An arginine on one strand of the target, a TNase-like domain-containing protein from Chitinibacteraceae, stood between two aspartates of the starting design, a 93-residue minibinder. The structures and every change in binding described here came from computation, and no measurement confirmed them.

Target sequence: MLAAGQSLQGTVVGIADGDTITLLDADRREYRLRLAFIDAPEKAQPYGNAAKQHLSDRVYRRTVDAEVVDVDRYRRGVALVRLDGEDINHAQVKAGLAWHYTRYADKQPRGDFDAYTAAQQAARDGRLGLWQQPGAEPPWDFRRNKRTAE

Starting binder: MIKLVKLSDEELFFFLAALTEALGNFDDVDEDDYSSSTDVEVEDDSVKISLNDIKIMRRAADRIISEGSSSIYGFSAEEIKELVKSISEKFNQ

Folding the sequences together gives this model.
């Protein structure tokens, strides 16, 4: 169904959290998308709801363009999302509401990697969003620690 | 059990919003529920809906109302209750 390299256009009909959305295209096909190269706080983490709200405020009920760069094990498209030319994935990092997730840097164009790195550093320096916390815990550590506690 | 249910545009929009809300709350859904009902078959606004989808929608709707977040989705709590009732009744026909 979804494949890497695929381009989509659709209306954002749902926001699951600060990095996950549902699109509905003109043919009434729905797509679950994860914003590529970022990781937003989980809903159980501080700023999880803020990250969700920020994404919703920008894209909910808007028509966006998405470039699928991968498909994950949950059959979600992992995508770069743009609204009117603006990189929404980057906007989440810039606001201090998502981490630049560098584990997949080999799939990220170098220019984007540098831009996301700079945006994250600027958000940290400005103490924006999650960076207001001393010792903010990344979502991947939060998820790992939750599994380890079983 | 999967049924083909005709939804209005408003019902479809709410239904998809509710299922998306549930995806963000892993504790509220089983992993098997995670991949249900995302494939919308388009003919006269019909949607394939399972009993499990109805359960997910109801749980998500209750959470949206209880958390006071209905305005985020553009629906009042009263409108959400009416949409859940309408969709559920159509499913049970």
């Amino acid at each position: 169904m979804l494949a890497a390299g695929q381009s989509l256009q659709g209306t954002v009909v749902g926001i699951a959290d600060g990095d996950t959305i549902t699109l509905l295209d003109a043919d009434r096909r729905e797509y679950r998308l994860r914003l590529a190269f970022i990781d937003a706080p989980e809903k159980a983490q501080p700023y999880g709801n803020a990250a969700k709200q920020h994404l919703s405020d920008r894209v909910y009920r808007r028509t966006v363009d998405a470039e699928v760069v991968d498909v994950d094990r949950y059959r979600r498209g992992v995508a770069l999302v743009r609204l009117d030319g603006e990189d929404i994935n980057h906007a989440q990092v810039k606001a201090g509401l998502a981490w630049h997730y560098t584990r997949y840097a080999d799939k990220q164009p170098r220019g984007d990697f540098d831009a996301y790195t700079a945006a994250q550093q600027a958000a940290r320096d400005g103490r924006l969003g999650l960076w207001q916390q001393p010792g903010a815990e990344p979502p991947w550590d939060f998820r790992r620690n939750k599994r380890t506690a079983e | 059990m999967i049924k083909l249910v005709k939804l209005s545009d408003e019902e479809l929009f709410f239904f998809l919003a509710a299922l998306t809300e549930a995806l963000g709350n892993f504790d509220d859904v089983d992993e098997d529920d995670y991949s249900s009902s995302t494939d919308v078959e388009v003919e006269d606004d019909s949607v394939k809906i399972s009993l499990n989808d109805i359960k997910i929608m109801r749980r998500a709707a209750d959470r949206i109302i209880s958390e006071g977040s209905s305005s985020i989705y553009g629906f009042s709590a009263e409108e959400i209750k009416e949409l859940v009732k309408s969709i559920s009744e159509k499913f049970n026909q």

That arginine, R28, formed salt bridges with binder D9 and D45. The binder's first helix laid F13, L16 and T20 across the target's strands, around V13 to A16, T22 and L24, while a binder loop brought I72 and Y73 toward target K52, Q53 and R61.

The first candidate changed R to Y at position 63, in the binder's second helix, where the arginine had no steady target contact. For this substitution, predicted binding was higher, and it was kept. The tyrosine had no steady contact either. Binder E31 now rested against target R76, and binder Y73 against target Y60, while E21 lost its salt bridge to target K43, so any benefit was probably indirect.

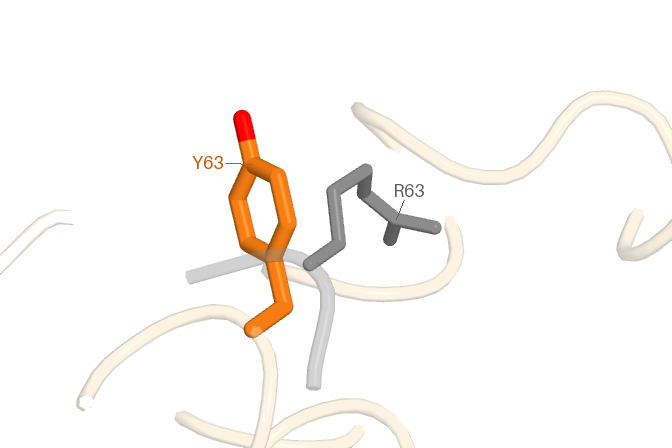
R to Y at position 63, with no target residue close enough to draw; close-ups show old side chains gray, new ones orange and target residues blue. In every panel, a dashed line is a polar contact in that particular model; a bond that most other predictions lack is treated as absent in the text.

Next came L to V at position 12, where the first-helix leucine lay against target L24 and R28. Once this was made, the binder was expected to grip more loosely than the best design so far. Valine kept only R28, apparently too short to reach the hydrophobic L24.

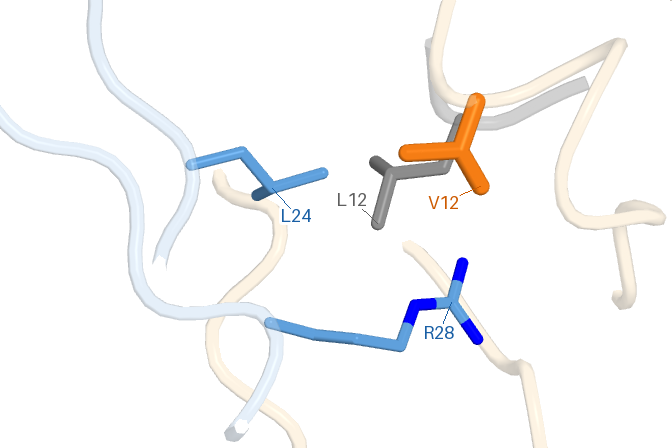
L to V at position 12, with target L24 and R28.

E to R at position 31 replaced a loop glutamate that paired with target R32 and R76 and touched Y74. With this introduced, binding was predicted to weaken. The arginine held no steady contact, plausibly repelled by the two target arginines.

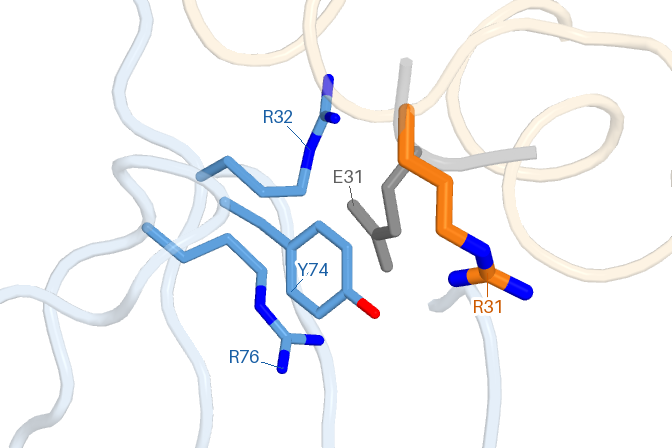
E to R at position 31, with target R32, Y74 and R76.

One candidate combined G to Q at position 24, which grazed target A16 and K43, with V to H at position 42, which leaned on target D27 and R28. The pair yielded a looser binder in the prediction. Q24 met target A16 and hydrogen-bonded to D17, while H42 bonded to the D27 backbone but left R28. Binder L7 and E31 also lost contacts, which may have outweighed the new bonds, though neither substitution could be blamed alone.

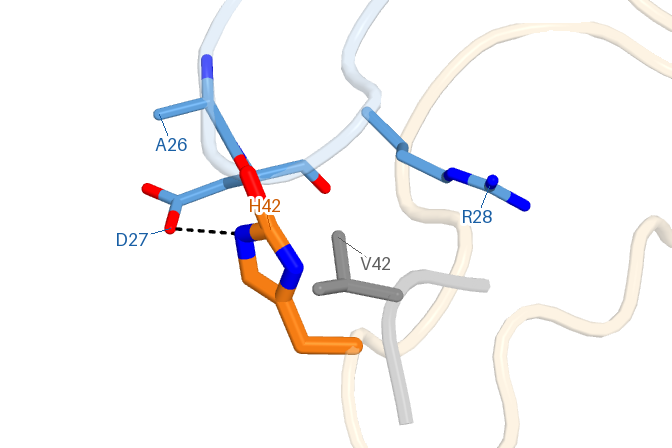
V to H at position 42, the old binder overlaid on the new pose, with target A26, D27 and R28.

E to Q at position 31 removed the charge facing target R32 and R76. By the model's account, this likely had no effect on binding, and the glutamate stayed. Glutamine touched only target Y74, suggesting that those salt bridges were dispensable.

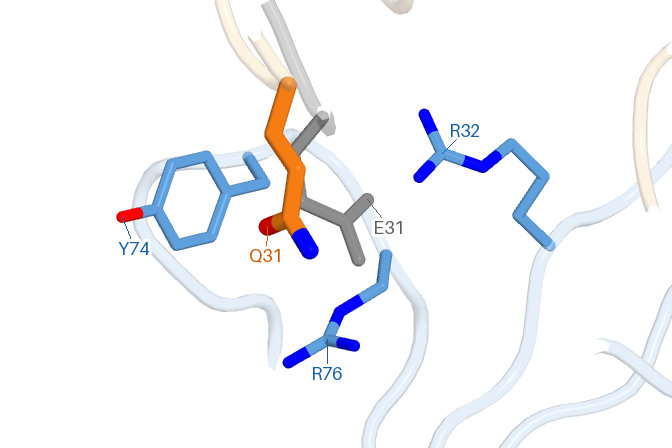
E to Q at position 31, with target R32, Y74 and R76.

L to W at position 7 came with T to N at position 20. The leucine's backbone had bonded to target R28, and the threonine had nestled against target G14, I15, A16 and T22, hydrogen-bonding to the last. For this pair, predicted binding was far lower. The binder could not be placed reliably, so disruption of the snug threonine site was only one possible cause.

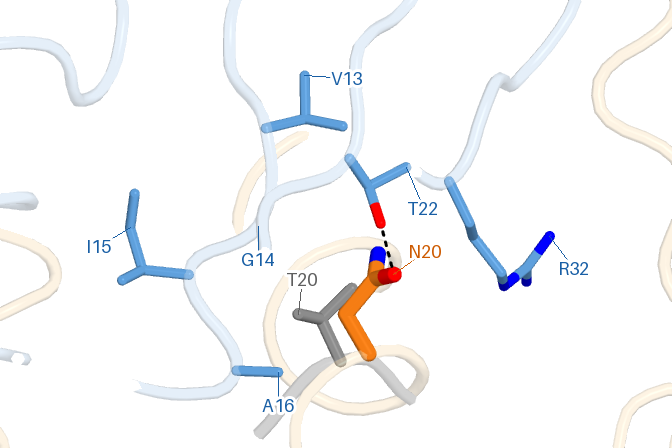
T to N at position 20, with target V13 to A16, T22 and R32.

Y to K at position 73 altered a loop residue that lay on target Y60 and made backbone hydrogen bonds with Y60 and R61. With lysine in place, the modelled grip was tighter, and this became the best design so far. Lysine preserved those contacts and added a salt bridge to target D57, the likely source of the gain.

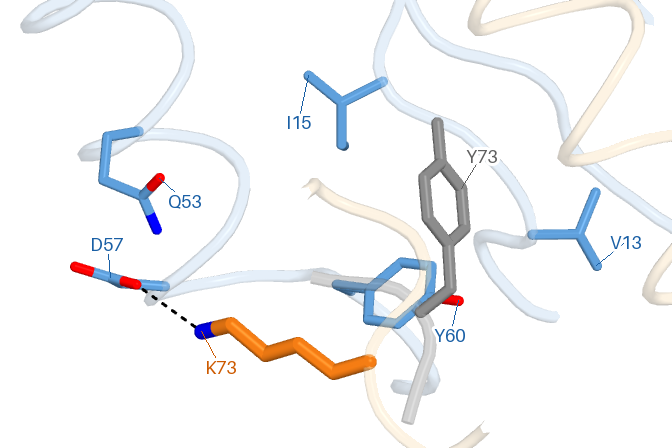
Y to K at position 73, with target V13, I15, Q53, D57 and Y60.

F to D at position 13 took away a ring seated on target V13, Y60 and R61. Binding was predicted to weaken sharply. Aspartate formed a salt bridge with R61, but the packing vanished and binder K73 lost its backbone bond to Y60. An ion pair seemed a poor exchange for covering this greasy patch.

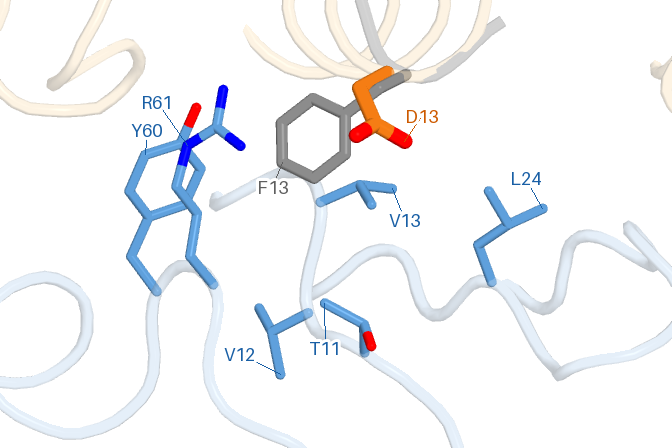
F to D at position 13, with target T11 to V13, L24, Y60 and R61.

S to K at position 36, a loop serine that only brushed target E30, yielded a binder computed to be equivalent to the best design so far and was not kept. Lysine found no steady partner, and binder E31 let go of target R32 at no evident cost.

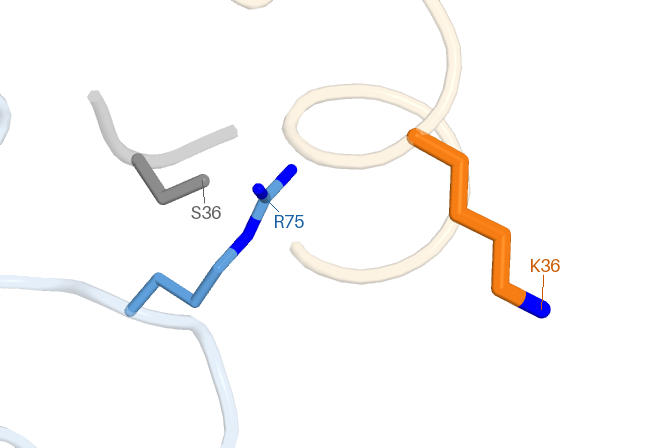
S to K at position 36, the old binder overlaid on the new pose, with target R75.

T to D at position 20, in the niche by target G14 to A16 and T22, was joined by K to L at position 81, a third-helix residue without steady target contact. The model indicated that binding likely fell steeply, and it gave no trustworthy pose. Burying a charge at position 20 was the natural suspect, but the leucine could not be cleared.

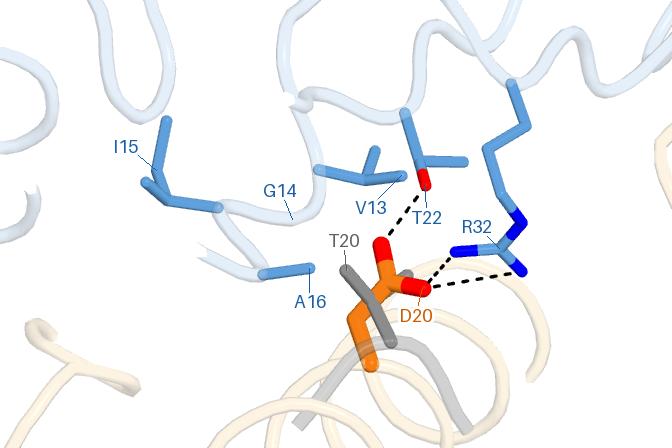
T to D at position 20, with target V13 to A16, T22 and R32.

E to L at position 31, facing target R32, Y74 and R76, came with V to Y at position 40, which by then had no steady contact. For these substitutions, predicted binding held steady, and neither was retained. L31 kept just a backbone bond to R32, and Y40 engaged nothing consistently. Again the glutamate's charge looked optional.

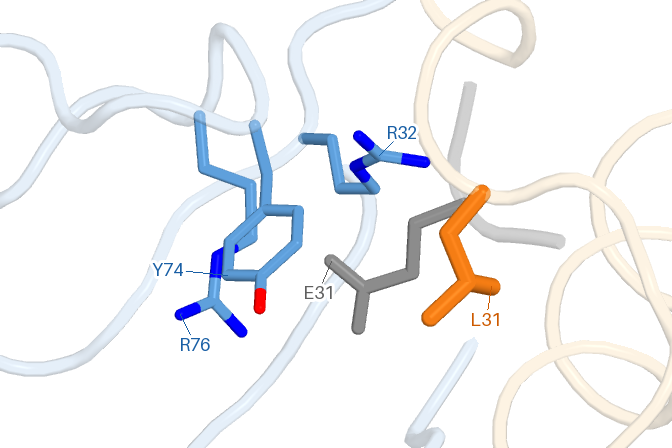
E to L at position 31, with target R32, Y74 and R76.

T to K at position 38 changed a loop residue at the fringe of target R29 and E30. Afterward the expected grip was about the same, so threonine remained. Lysine merely skimmed E30, with no salt bridge to show for its charge.

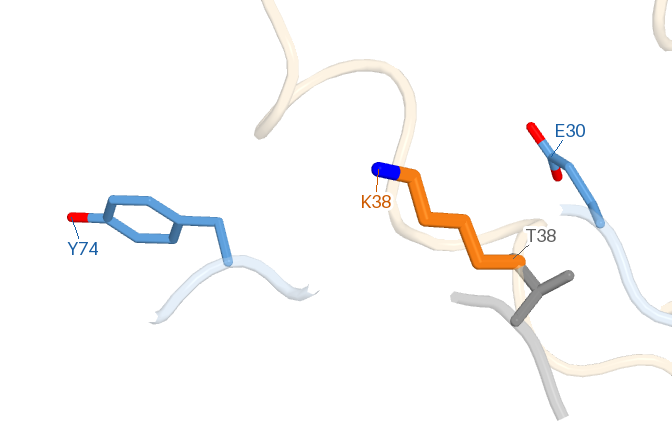
T to K at position 38, with target E30 and Y74.

N to D at position 25 concerned a first-helix residue that hydrogen-bonded to target K43 through both side chain and backbone. Binding was predicted to stay about level, and the substitution was set aside. Aspartate kept the backbone bond and paired with target K52, apparently trading one polar contact for another.

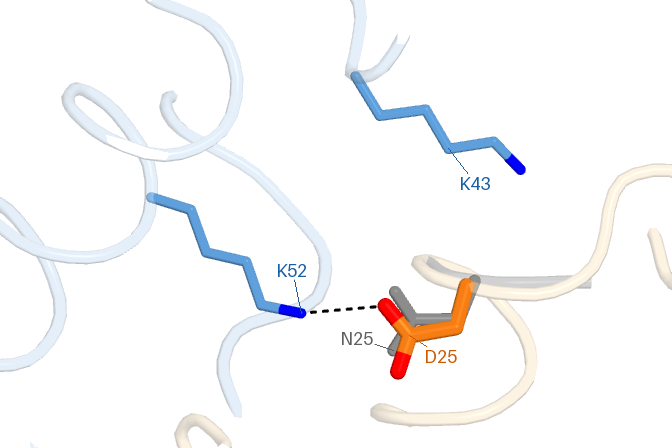
N to D at position 25, with target K43 and K52.

D to N at position 45, a loop residue with packing and a backbone bond to target R28, yielded a binder predicted to be looser. Asparagine still touched and hydrogen-bonded to R28, so the loss probably reflected the missing negative charge.

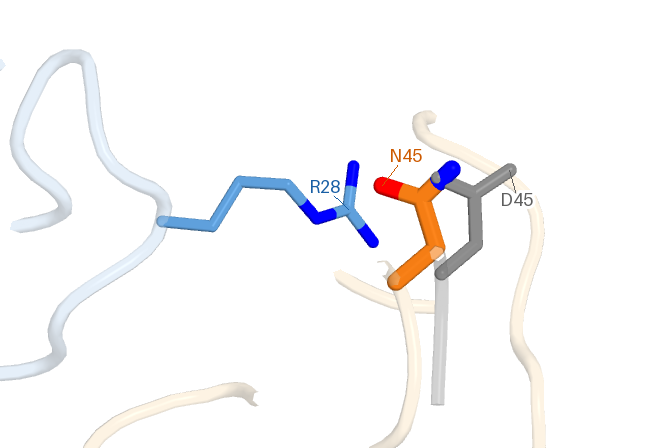
D to N at position 45, with target R28.

D to R at position 45, beside target R28, was combined with K to Y at position 73, where lysine paired with target D57. According to the model, this likely diminished binding greatly. R45 put like charges close together, and Y73 gave up the D57 bridge. Given the earlier single substitutions at both positions, each probably contributed.

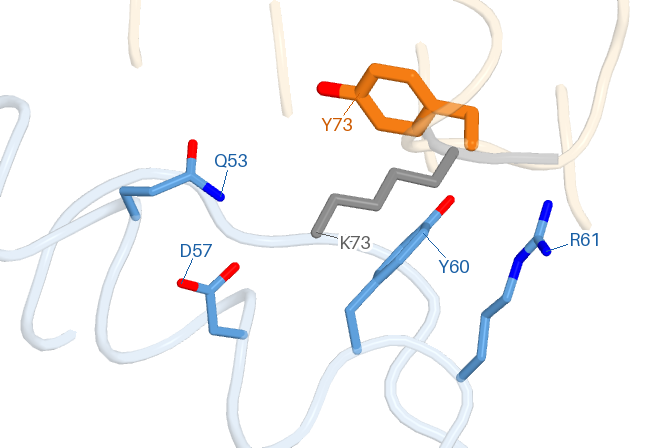
K to Y at position 73, with target Q53, D57, Y60 and R61.

For I to M at position 72, a loop residue that hardly reached target Y60, predicted binding was unchanged, and isoleucine stayed. Methionine made equally little contact, as might be expected at the interface's edge.

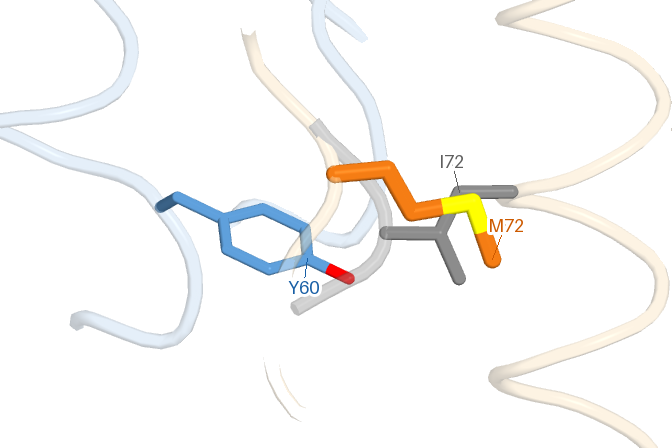
I to M at position 72, with target Y60.

L to A at position 16 trimmed a side chain resting on target V13, L24 and E30, while Y to F at position 34 altered a ring that grazed target R32. Once both were made, the binder was predicted to grip more tightly, and both were kept. Alanine made only faint contacts, but F34 settled against R32, binder S36 hydrogen-bonded to that arginine, and binder S37 gained a backbone bond to target R75. Better seating of this loop may explain the gain, though neither substitution was tested alone.

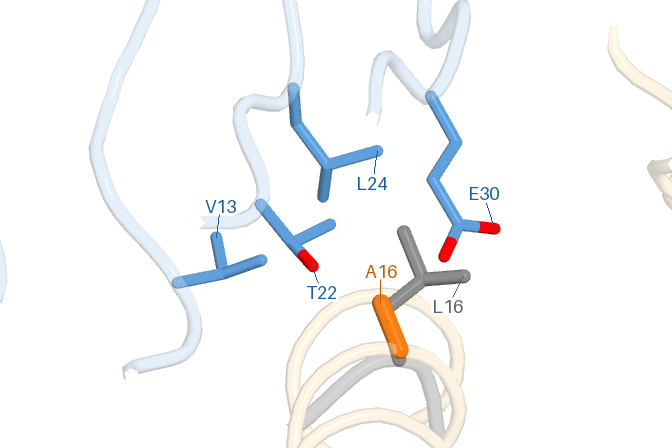
L to A at position 16, with target V13, T22, L24 and E30.

That candidate was the best overall, carrying Y63, K73, A16 and F34. It had a confidently modelled interface and was predicted to bind far better than the starting design.

Final binder: MIKLVKLSDEELFFFAAALTEALGNFDDVDEDDFSSSTDVEVEDDSVKISLNDIKIMRRAADYIISEGSSSIKGFSAEEIKELVKSISEKFNQ

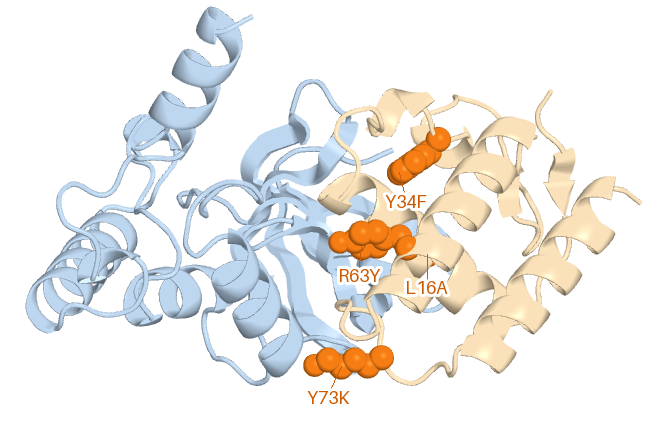
The final complex, target pale blue and binder pale orange, with side chains that differ from the start as orange spheres.

The predictions favored a hydrophobic center on the binder's first helix, with leucine at position 12 reaching target L24 and phenylalanine at 13 covering target V13 and Y60. Threonine at 20 seemed worth preserving against target G14 to A16 and T22, although it was only ever replaced alongside another residue. Around this center they favored selected charge pairs: aspartate at binder 45 for target R28, and lysine at 73 for target D57. Alanine at 16 with phenylalanine at 34 was favored as a pair, as was tyrosine at 63 on its own, for unclear reasons. Binder positions 25, 36, 38, 40 and 72 tolerated what was tried, and 31 accepted neutral side chains. The predictions argued against shortening residue 12, putting a charge in place of the ring at 13, or pointing positive side chains at the target's arginines from positions 31 and 45.